The target is a YokE-like PH domain-containing protein from Leptospira.

Target sequence: MNHSIEESARKRIEREAKSLIKYGYGTVCSEKENELGLCLFHYKQKDKSLYLRTRGLEWGSEKVFFKEIEKVGFASLKEITLLGAKAARKEMDIELSMQNGNRIKLTFPFPVFSILATLLHQLAELSKSSPENHK

Starting nanobody, numbered sequentially along the chain: QVQLVESGGGLVQAGGSLRLSCAASGSDIIIIAGGWYRQAPGKQREVVATSDVFGRTDYADSVKGRFTISRDNDKNTVDLQMNNLKPEDTADYYCRAKILGPDVPGQDYWGQGTQVTVSS

Computed backbone of the complex, before any changes:
Amino acid sequence: MNHSIEESARKRIEREAKSLIKYGYGTVCSEKENELGLCLFHYKQKDKSLYLRTRGLEWGSEKVFFKEIEKVGFASLKEITLLGAKAARKEMDIELSMQNGNRIKLTFPFPVFSILATLLHQLAELSKSSPENHK
Amino acid sequence: QVQLVESGGGLVQAGGSLRLSCAASGSDIIIIAGGWYRQAPGKQREVVATSDVFGRTDYADSVKGRFTISRDNDKNTVDLQMNNLKPEDTADYYCRAKILGPDVPGQDYWGQGTQVTVSS
């Protein structure tokens, strides 16, 4: 497997997770490695958990490889602007458009949303540029 | 194309106040972190104030207590309220913001700058 791509993903995830954990958002993940790789970060949002791993993520019962993500999207600016000062407390949706046409919605408070939307976009792009993902 | 547009600079007497504003141009984008920097003639650019994605703010010692950085989610701006201005605050002020959008990864952008002049 492409070790340099996975190591780059690990470093990016660990950096952002450290920031999130410092401000009380989630914990270092202790779950056993699985097909999505090493578990690096855990965040419980109400009744669902996010597990962020070196090759993908788990959201509730959904398992998502970064290489299968076509696009990372979010709520329109108009919706955020209308919320005004309450936007910081608002739960915001990240929408993953999968290569197979499926859509997966993840919901987080604004600080977590802001970091994860950026990070997931970067990981999806990184995974698609891998030589081992050409097919 | 994303651009940052500063406004609110100008000439003010010592002891006065100004409010600088930095707005991102574009659709479906969000400022997720930002800061204000300044450069006086003959000096290097220095950080004045920053606000991160968690709302934590940091200030240069020279402006602490007088300047306040904030994000205005209604206008999608990063603002700098400058009170009790002194002649040594005279500088070009630059906005820097981290911006997120559907096709724009969270990367930093600089504004063009706005001049603040504080007279005695």
């Amino acid at each position: 497997m492409n070790h340099s791509i996975e190591e780059s993903a690990r470093k990016r995830i660990e950096r952002e997770a450290k920031s999130l954990i410092k401000y009380g958002y989630g914990t270092v993940c202790s779950e056993k490695e699985n097909e999505l790789g090493l578990c690096l970060f855990h965040y419980k949002q109400k009744d669902k958990s996010l597990y962020l791993r070196t090759r993908g993520l788990e959201w509730g019962s959904e398992k998502v490889f970064f290489k299968e993500i076509e696009k990372v999207g979010f709520a329109s600016l108009k919706e955020i602007t209308l919320l005004g000062a309450k936007a910081a407390r608002k739960e915001m949706d990240i929408e993953l458009s999968m290569q197979n046409g499926n859509r997966i919605k993840l919901t987080f408070p604004f600080p977590v949303f802001s970091i994860l939307a950026t990070l997931l976009h970067q990981l999806a792009e990184l995974s698609k540029s891998s030589p081992e993902n050409h097919k | 194309q994303v651009q940052l547009v500063e406004s609110g600079g100008g000439l003010v007497q010592a002891g006065g106040s100004l409010r600088l504003s930095c707005a991102a141009s574009g659709s479906d984008i969000i400022i997720i972190a930002g800061g204000w920097y300044r450069q006086a003639p003959g000096k290097q650019r220095e950080v004045v104030a920053t606000s991160d994605v968690f709302g934590r703010t940091d200030y240069a010692d020279s402006v602490k207590g007088r300047f306040t950085i904030s994000r205005d989610n209604d206008k999608n701006t990063v603002d700098l309220q400058m009170n009790n201005l002194k002649p040594e605050d005279t500088a070009d002020y630059y906005c820097r913001a981290k911006i997120l959008g559907p096709d724009v990864p969270g990367q930093d952008y600089w504004g063009q700058g706005t001049q603040v002049t504080v007279s005695s």

All structures and binding changes here are computed, reflecting how a prediction rated each variant's interface, and none was measured.

## Candidate 1: position 102

In this model, P to R at position 102 appeared to leave the binder no better or worse at binding the target. The CDR3 proline only grazed target K71 and F74, and the arginine was just as marginal against F74 and S76. Elsewhere, binder D28 settled against target L77, and binder D74 gained a hydrogen bond to the backbone of target A85, without evident benefit. The starting design remained the template for further changes.

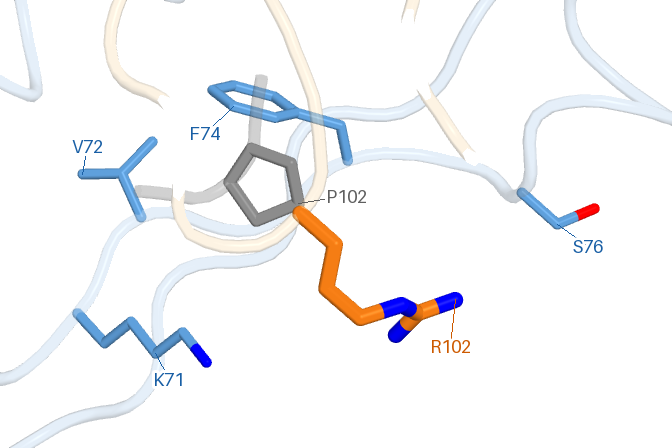
P to R at position 102, with the old side chain in gray, the new one in orange, and target K71, V72, F74 and S76 in blue. In every panel, a dashed line is a polar contact in that particular model; the description keeps to bonds found in a majority of the models.

## Candidate 2: position 29

Predicted binding held with I to V at position 29. Both versions of this CDR1 residue merely brushed target L77, so the methyl group that valine lacks was probably contributing little. The template kept I29.

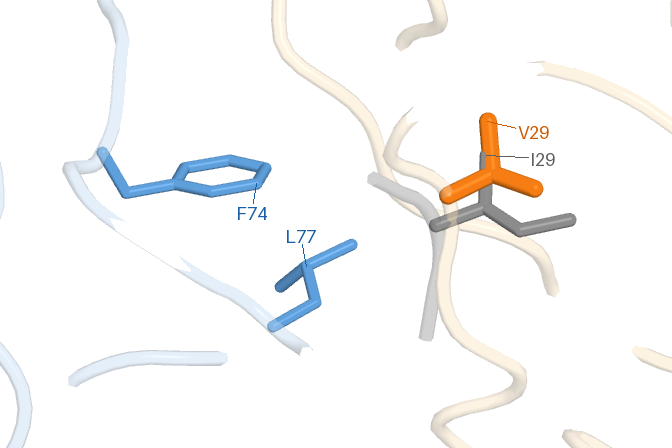
I to V at position 29, with target F74 and L77.

## Candidate 3: position 28

Changing D to Y at position 28 likely made the binder looser than the template. In CDR1, D28 had hydrogen-bonded to the backbone of target L77, while the tyrosine variant could not be placed reliably. A short carboxylate is a good acceptor for a backbone NH, and a bulky ring would struggle to reproduce that geometry. D28 stayed.

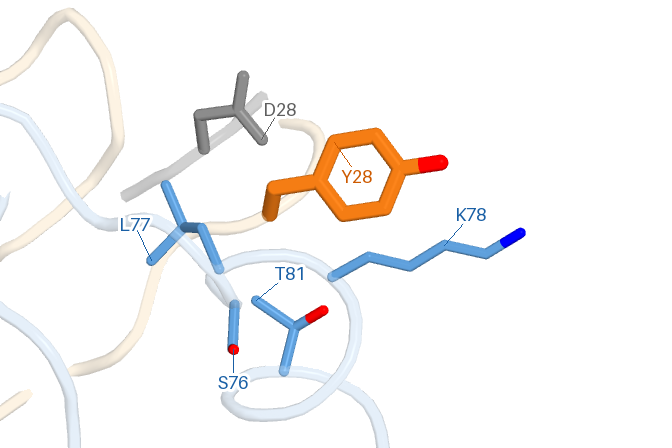
D to Y at position 28, with target S76, L77, K78 and T81.

## Candidate 4: position 54

F to L at position 54 came out as probably indistinguishable from the template in binding. The CDR2 phenylalanine lay against target L20, Y23, Y25, P111 and I115, a largely hydrophobic patch. Leucine kept only Y23 and P111, while binder L100 gained contact with target S114. A smaller nonpolar residue apparently sufficed, but the change was not carried forward.

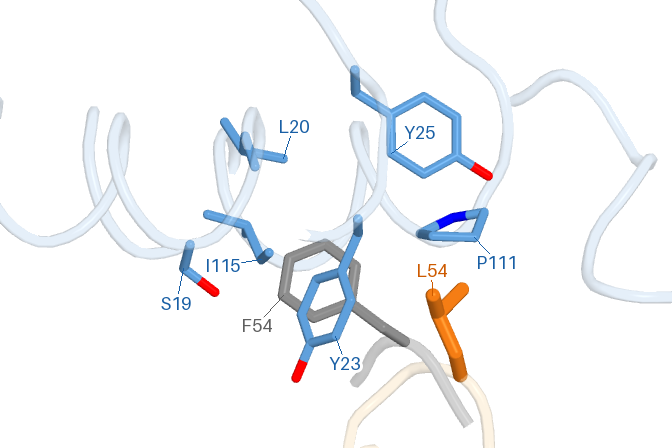
F to L at position 54, with target S19, L20, Y23, Y25, P111 and I115.

## Candidate 5: position 53

The complex with V to F at position 53 was likely tighter than with the template. The CDR2 valine had rested on target I115, whereas phenylalanine reached F110 and P111. Binder L100 also picked up target S114, and binder F54 lost target L20. Aromatic rings sit well against both phenylalanine and proline, so the larger side chain plausibly filled this nonpolar surface better. This candidate became the template.

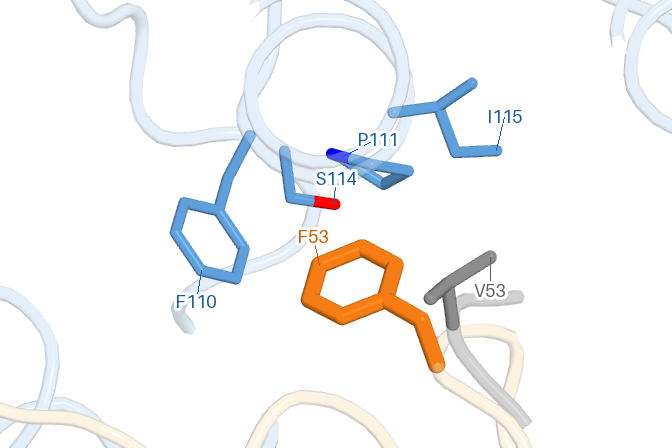
V to F at position 53, with target F110, P111, S114 and I115.

## Candidate 6: position 100

In the model, L to E at position 100 appeared to leave the binder far worse at binding. The CDR3 leucine had nestled against target F74, L77 and S114, and with glutamate no dependable binding mode emerged. Burying a charge beside F74 and L77 would mean stripping away its water with little in return, which may explain the size of the loss. L100 was retained.

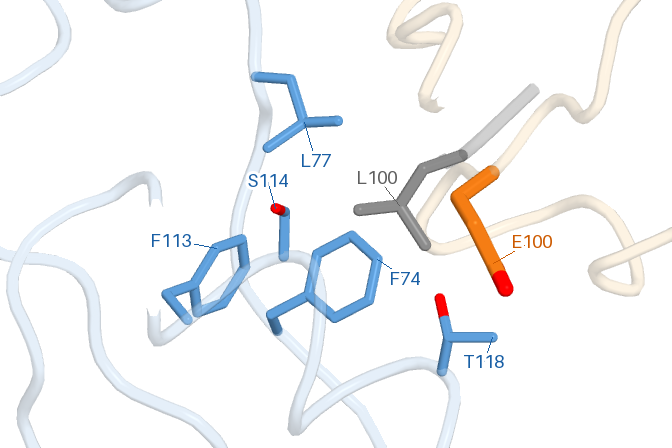
L to E at position 100, with the variant laid onto the earlier design's pose beside target F74, L77, F113, S114 and T118.

## Candidate 7: position 56

With R to G at position 56, computed binding held steady. The CDR2 arginine had leaned on target Y23, which glycine hardly reached. In the starting design, R56 had also been near the positively charged target K22, so lost packing and relieved repulsion may have offset each other, or neither mattered much. The template was unchanged.

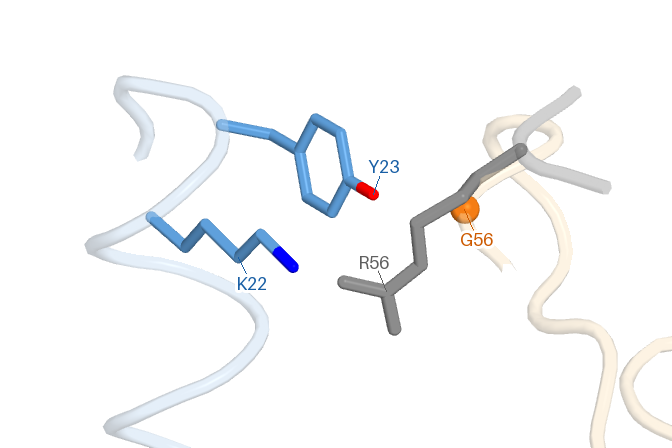
R to G at position 56, with target K22 and Y23.

## Candidate 8: position 54

F to S at position 54 likely gave a looser binder than the template. F54 had been covering target Y23, Y25, P111 and I115, and the serine variant's placement was uncertain. Since leucine had been tolerated earlier, the problem was presumably that serine is too small and polar to cover this patch. F54 stayed in the template.

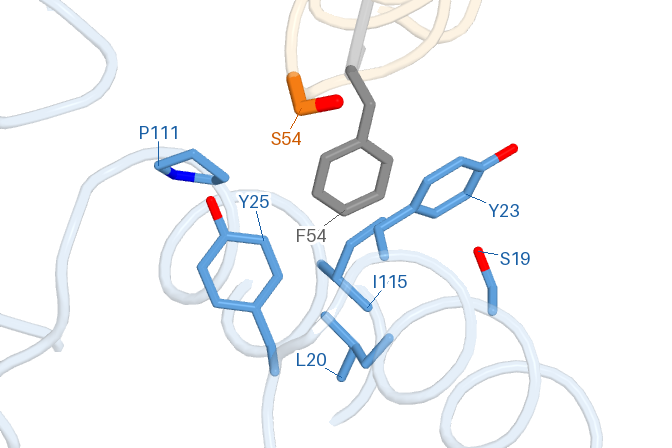
F to S at position 54, with target S19, L20, Y23, Y25, P111 and I115.

## Candidate 9: position 28

D to L at position 28 registered as probably much looser than the template. Here D28 sat against target S76 and hydrogen-bonded both to it and to the L77 backbone. The leucine variant had no trustworthy pose. Leucine branches like aspartate but its side chain cannot hydrogen-bond, suggesting that shape alone was insufficient. The change was dropped.

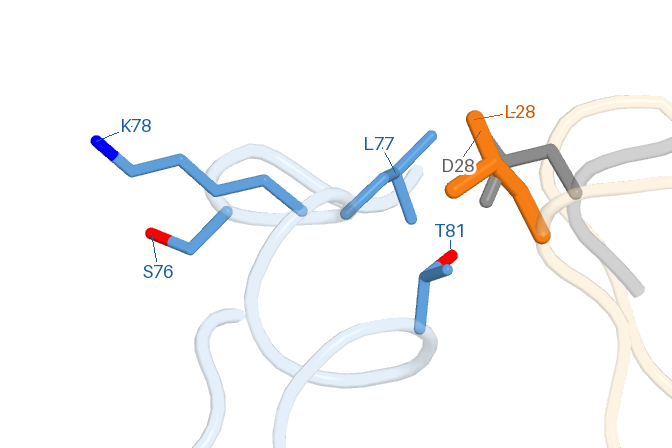
D to L at position 28, with target S76, L77, K78 and T81.

## Candidate 10: position 28

The complex bearing D to E at position 28 was likely looser than the template's, and its arrangement could not be predicted with confidence. Glutamate keeps the charge but adds a methylene, which may push the carboxylate out of position for aspartate's hydrogen bonds to target S76 and the L77 backbone. The template kept D28.

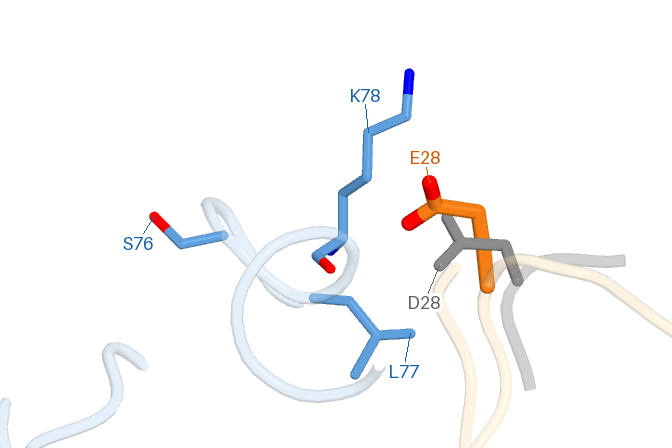
D to E at position 28, with target S76, L77 and K78.

## Candidate 11: position 28

In this model, D to N at position 28 appeared to weaken binding. Again, no reliable pose showed what became of the bonds to target S76 and L77. Asparagine matches aspartate's length but is neutral and swaps an acceptor oxygen for a donor group. Taken with tyrosine, leucine and glutamate, this suggested that the site needed both short reach and a carboxylate, and D28 remained.

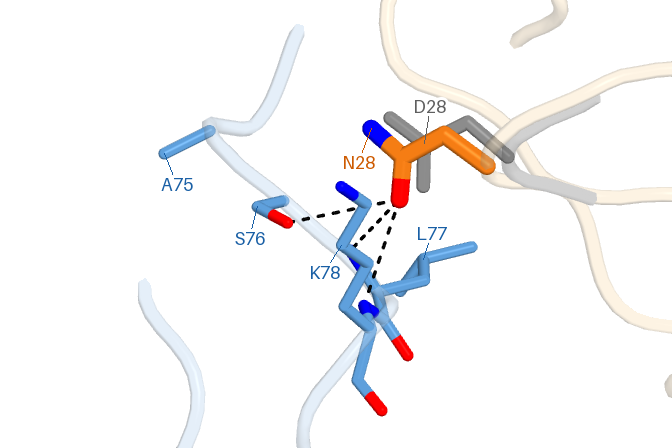
D to N at position 28, with target A75, S76, L77 and K78.

## Candidate 12: position 105

Predicted binding improved with P to F at position 105. The CDR3 proline had contacted target H121, and phenylalanine kept that contact while extending to V72 and F74. Elsewhere, binder F53 traded target F110 for I115, binder L100 gained target F113, and binder P102 lost target F74. The likeliest benefit was that a larger hydrophobic side chain covered nonpolar surface beyond proline's reach. This became the new template.

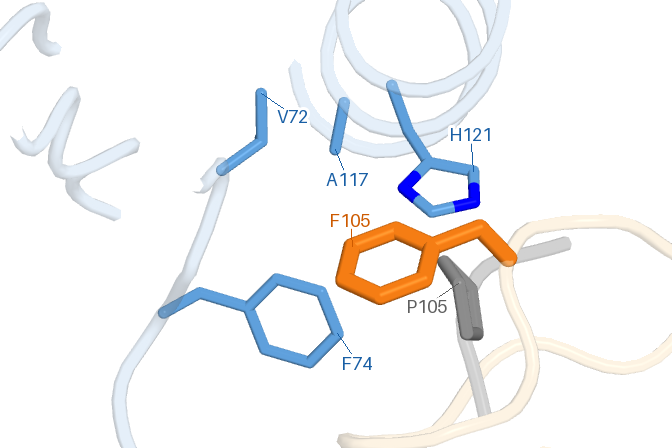
P to F at position 105, with target V72, F74, A117 and H121.

## Candidate 13: position 58

D to K at position 58 likely made the binder much looser than the template. Neither residue at this CDR2 position made lasting contact with the target, though binder L100 lost its contact with target S114. The contacts did not explain so large a drop, and an indirect effect of reversing the charge is only a guess. D58 was kept.

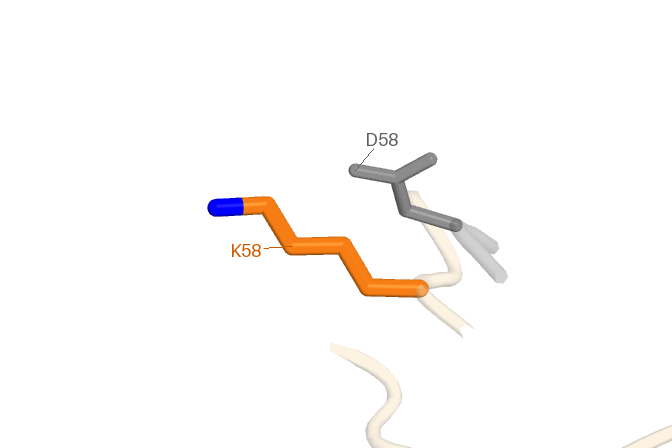
D to K at position 58, with no target residue near enough to be drawn.

## Candidate 14: position 54

F to M at position 54 stood as probably tighter than the template. Methionine kept phenylalanine's contacts with target Y23, Y25 and P111, gave up L20 and I115, and added G84. Meanwhile, binder F53 gained target L20, Y23 and P111. A flexible, unbranched side chain may have covered its share of the patch while letting the neighboring ring settle in. Leucine had brought no gain, but it is branched and was tried beside V53. The template took on M54.

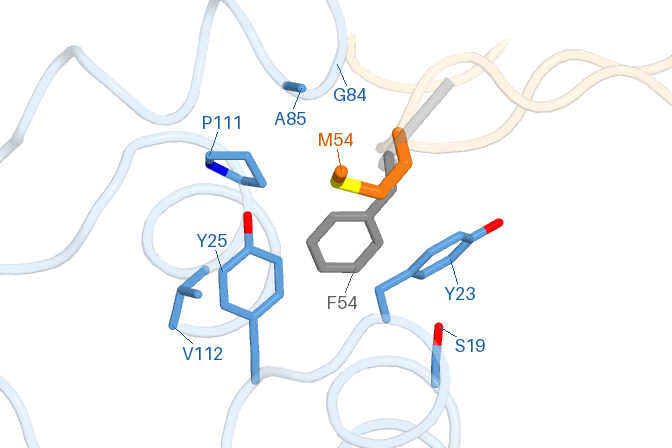
F to M at position 54, with target S19, Y23, Y25, G84, A85, P111 and V112.

## Candidate 15: positions 53 and 54

With F to G at position 53 and M to W at position 54 together, the complex was likely far looser than with the template. F53 had touched target S19, L20, Y23, P111 and I115, while glycine made no stable contact. Tryptophan kept methionine's Y23, Y25 and P111, lost G84, added L20 and I115, and hydrogen-bonded to S19. Further away, binder R71 lost target L83, and binder N73 and D74 lost target T81.

One large ring apparently could not stand in for the pair, although neither change was tested alone and the blame cannot be divided. Both were discarded.

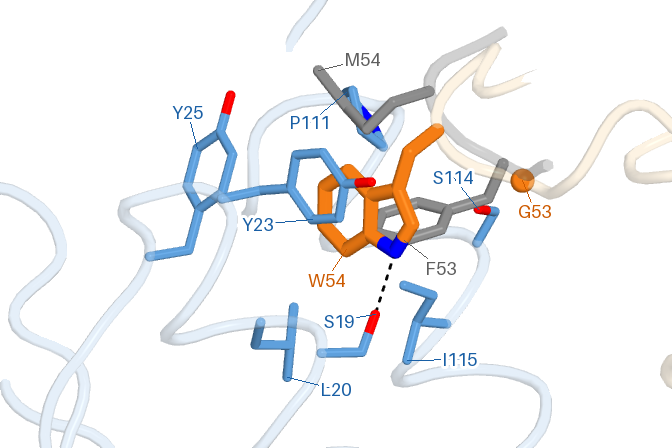
F to G at position 53 and M to W at position 54, with target S19, L20, Y23, Y25, P111, S114 and I115.

## Candidate 16: position 106

In the model, G to P at position 106 appeared to leave the binder far worse at binding, with no convincing placement on the target. The CDR3 glycine had only skimmed target T118, so that contact explained little. Proline forbids many backbone angles open to glycine and may have distorted the loop carrying L100 and F105. G106 stayed.

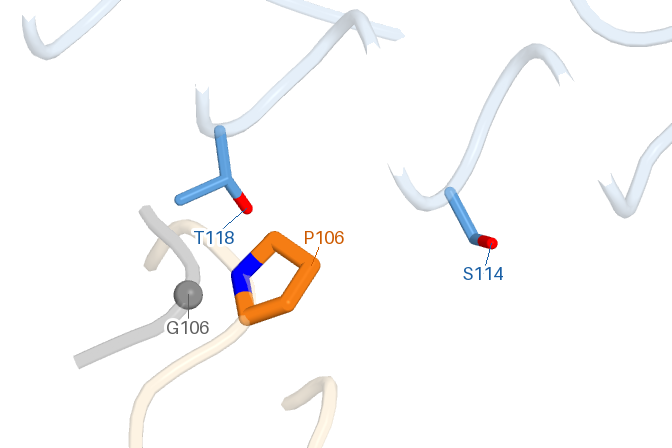
G to P at position 106, with target S114 and T118.

## Candidate 17: positions 103 and 105

With D to S at position 103 and F to I at position 105, modelled binding improved. Neither residue at 103 had a persistent target contact. Isoleucine kept phenylalanine's contacts with target F74 and H121 but lost V72, and binder P102 regained target F74. Contacts also disappeared between binder I30 and target I80, binder M54 and target G84, and binder R71 and target L83.

A more compact hydrophobe or the removal of a charge may have helped CDR3 settle, but the contacts offered no clear explanation and neither change can be credited alone. Both were carried forward.

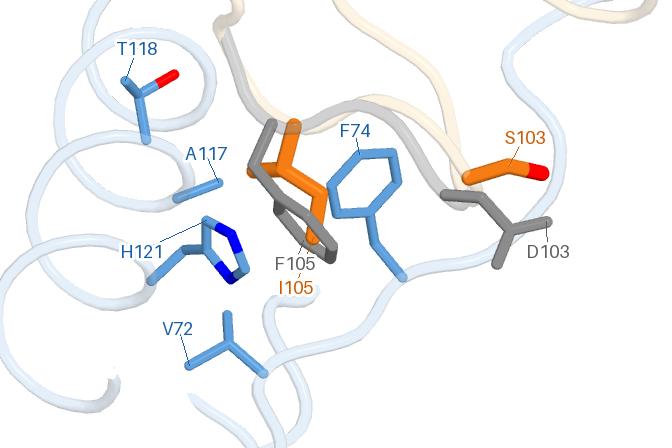
D to S at position 103 and F to I at position 105, with target V72, F74, A117, T118 and H121.

## The final design and what the target favors

Candidate 17 was the best overall, with a confidently modelled interface and much better predicted binding than the start. It carried V to F at position 53, F to M at 54, D to S at 103 and P to I at 105.

Final sequence: QVQLVESGGGLVQAGGSLRLSCAASGSDIIIIAGGWYRQAPGKQREVVATSDFMGRTDYADSVKGRFTISRDNDKNTVDLQMNNLKPEDTADYYCRAKILGPSVIGQDYWGQGTQVTVSS

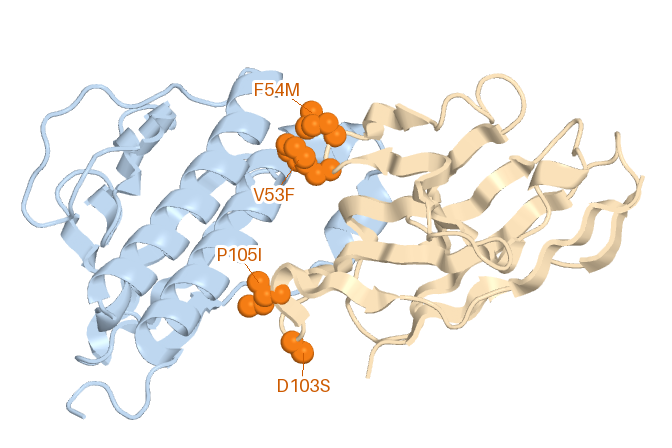
The whole final complex, with the target in pale blue, the binder in pale orange and the side chains that differ from the start as orange spheres.

The predictions favor a precise polar anchor alongside broad hydrophobic coverage. The anchor is binder D28, which finished hydrogen-bonded to target S76 and the backbone of L77 and K78. Even its closest chemical relatives fared worse.

On the patch formed by target L20, Y23, Y25, P111 and I115, the favored CDR2 pairing is an aromatic ring at 53 and a flexible hydrophobe at 54. In CDR3, the predictions favor leucine at 100, against target F74, L77, F110 and S114, and a hydrophobe larger than proline at 105, against F74 and H121. Binder I30, I32 and D52 also contacted the target but were never varied, while positions 29, 56 and 102 each tolerated the one change tried.

The predictions argue against replacing D28, putting a negative charge at 100, using a small polar residue at 54, or pairing glycine at 53 with tryptophan at 54. They also disfavor lysine at 58 and proline at 106, even though the original residues there made little or no contact with the target.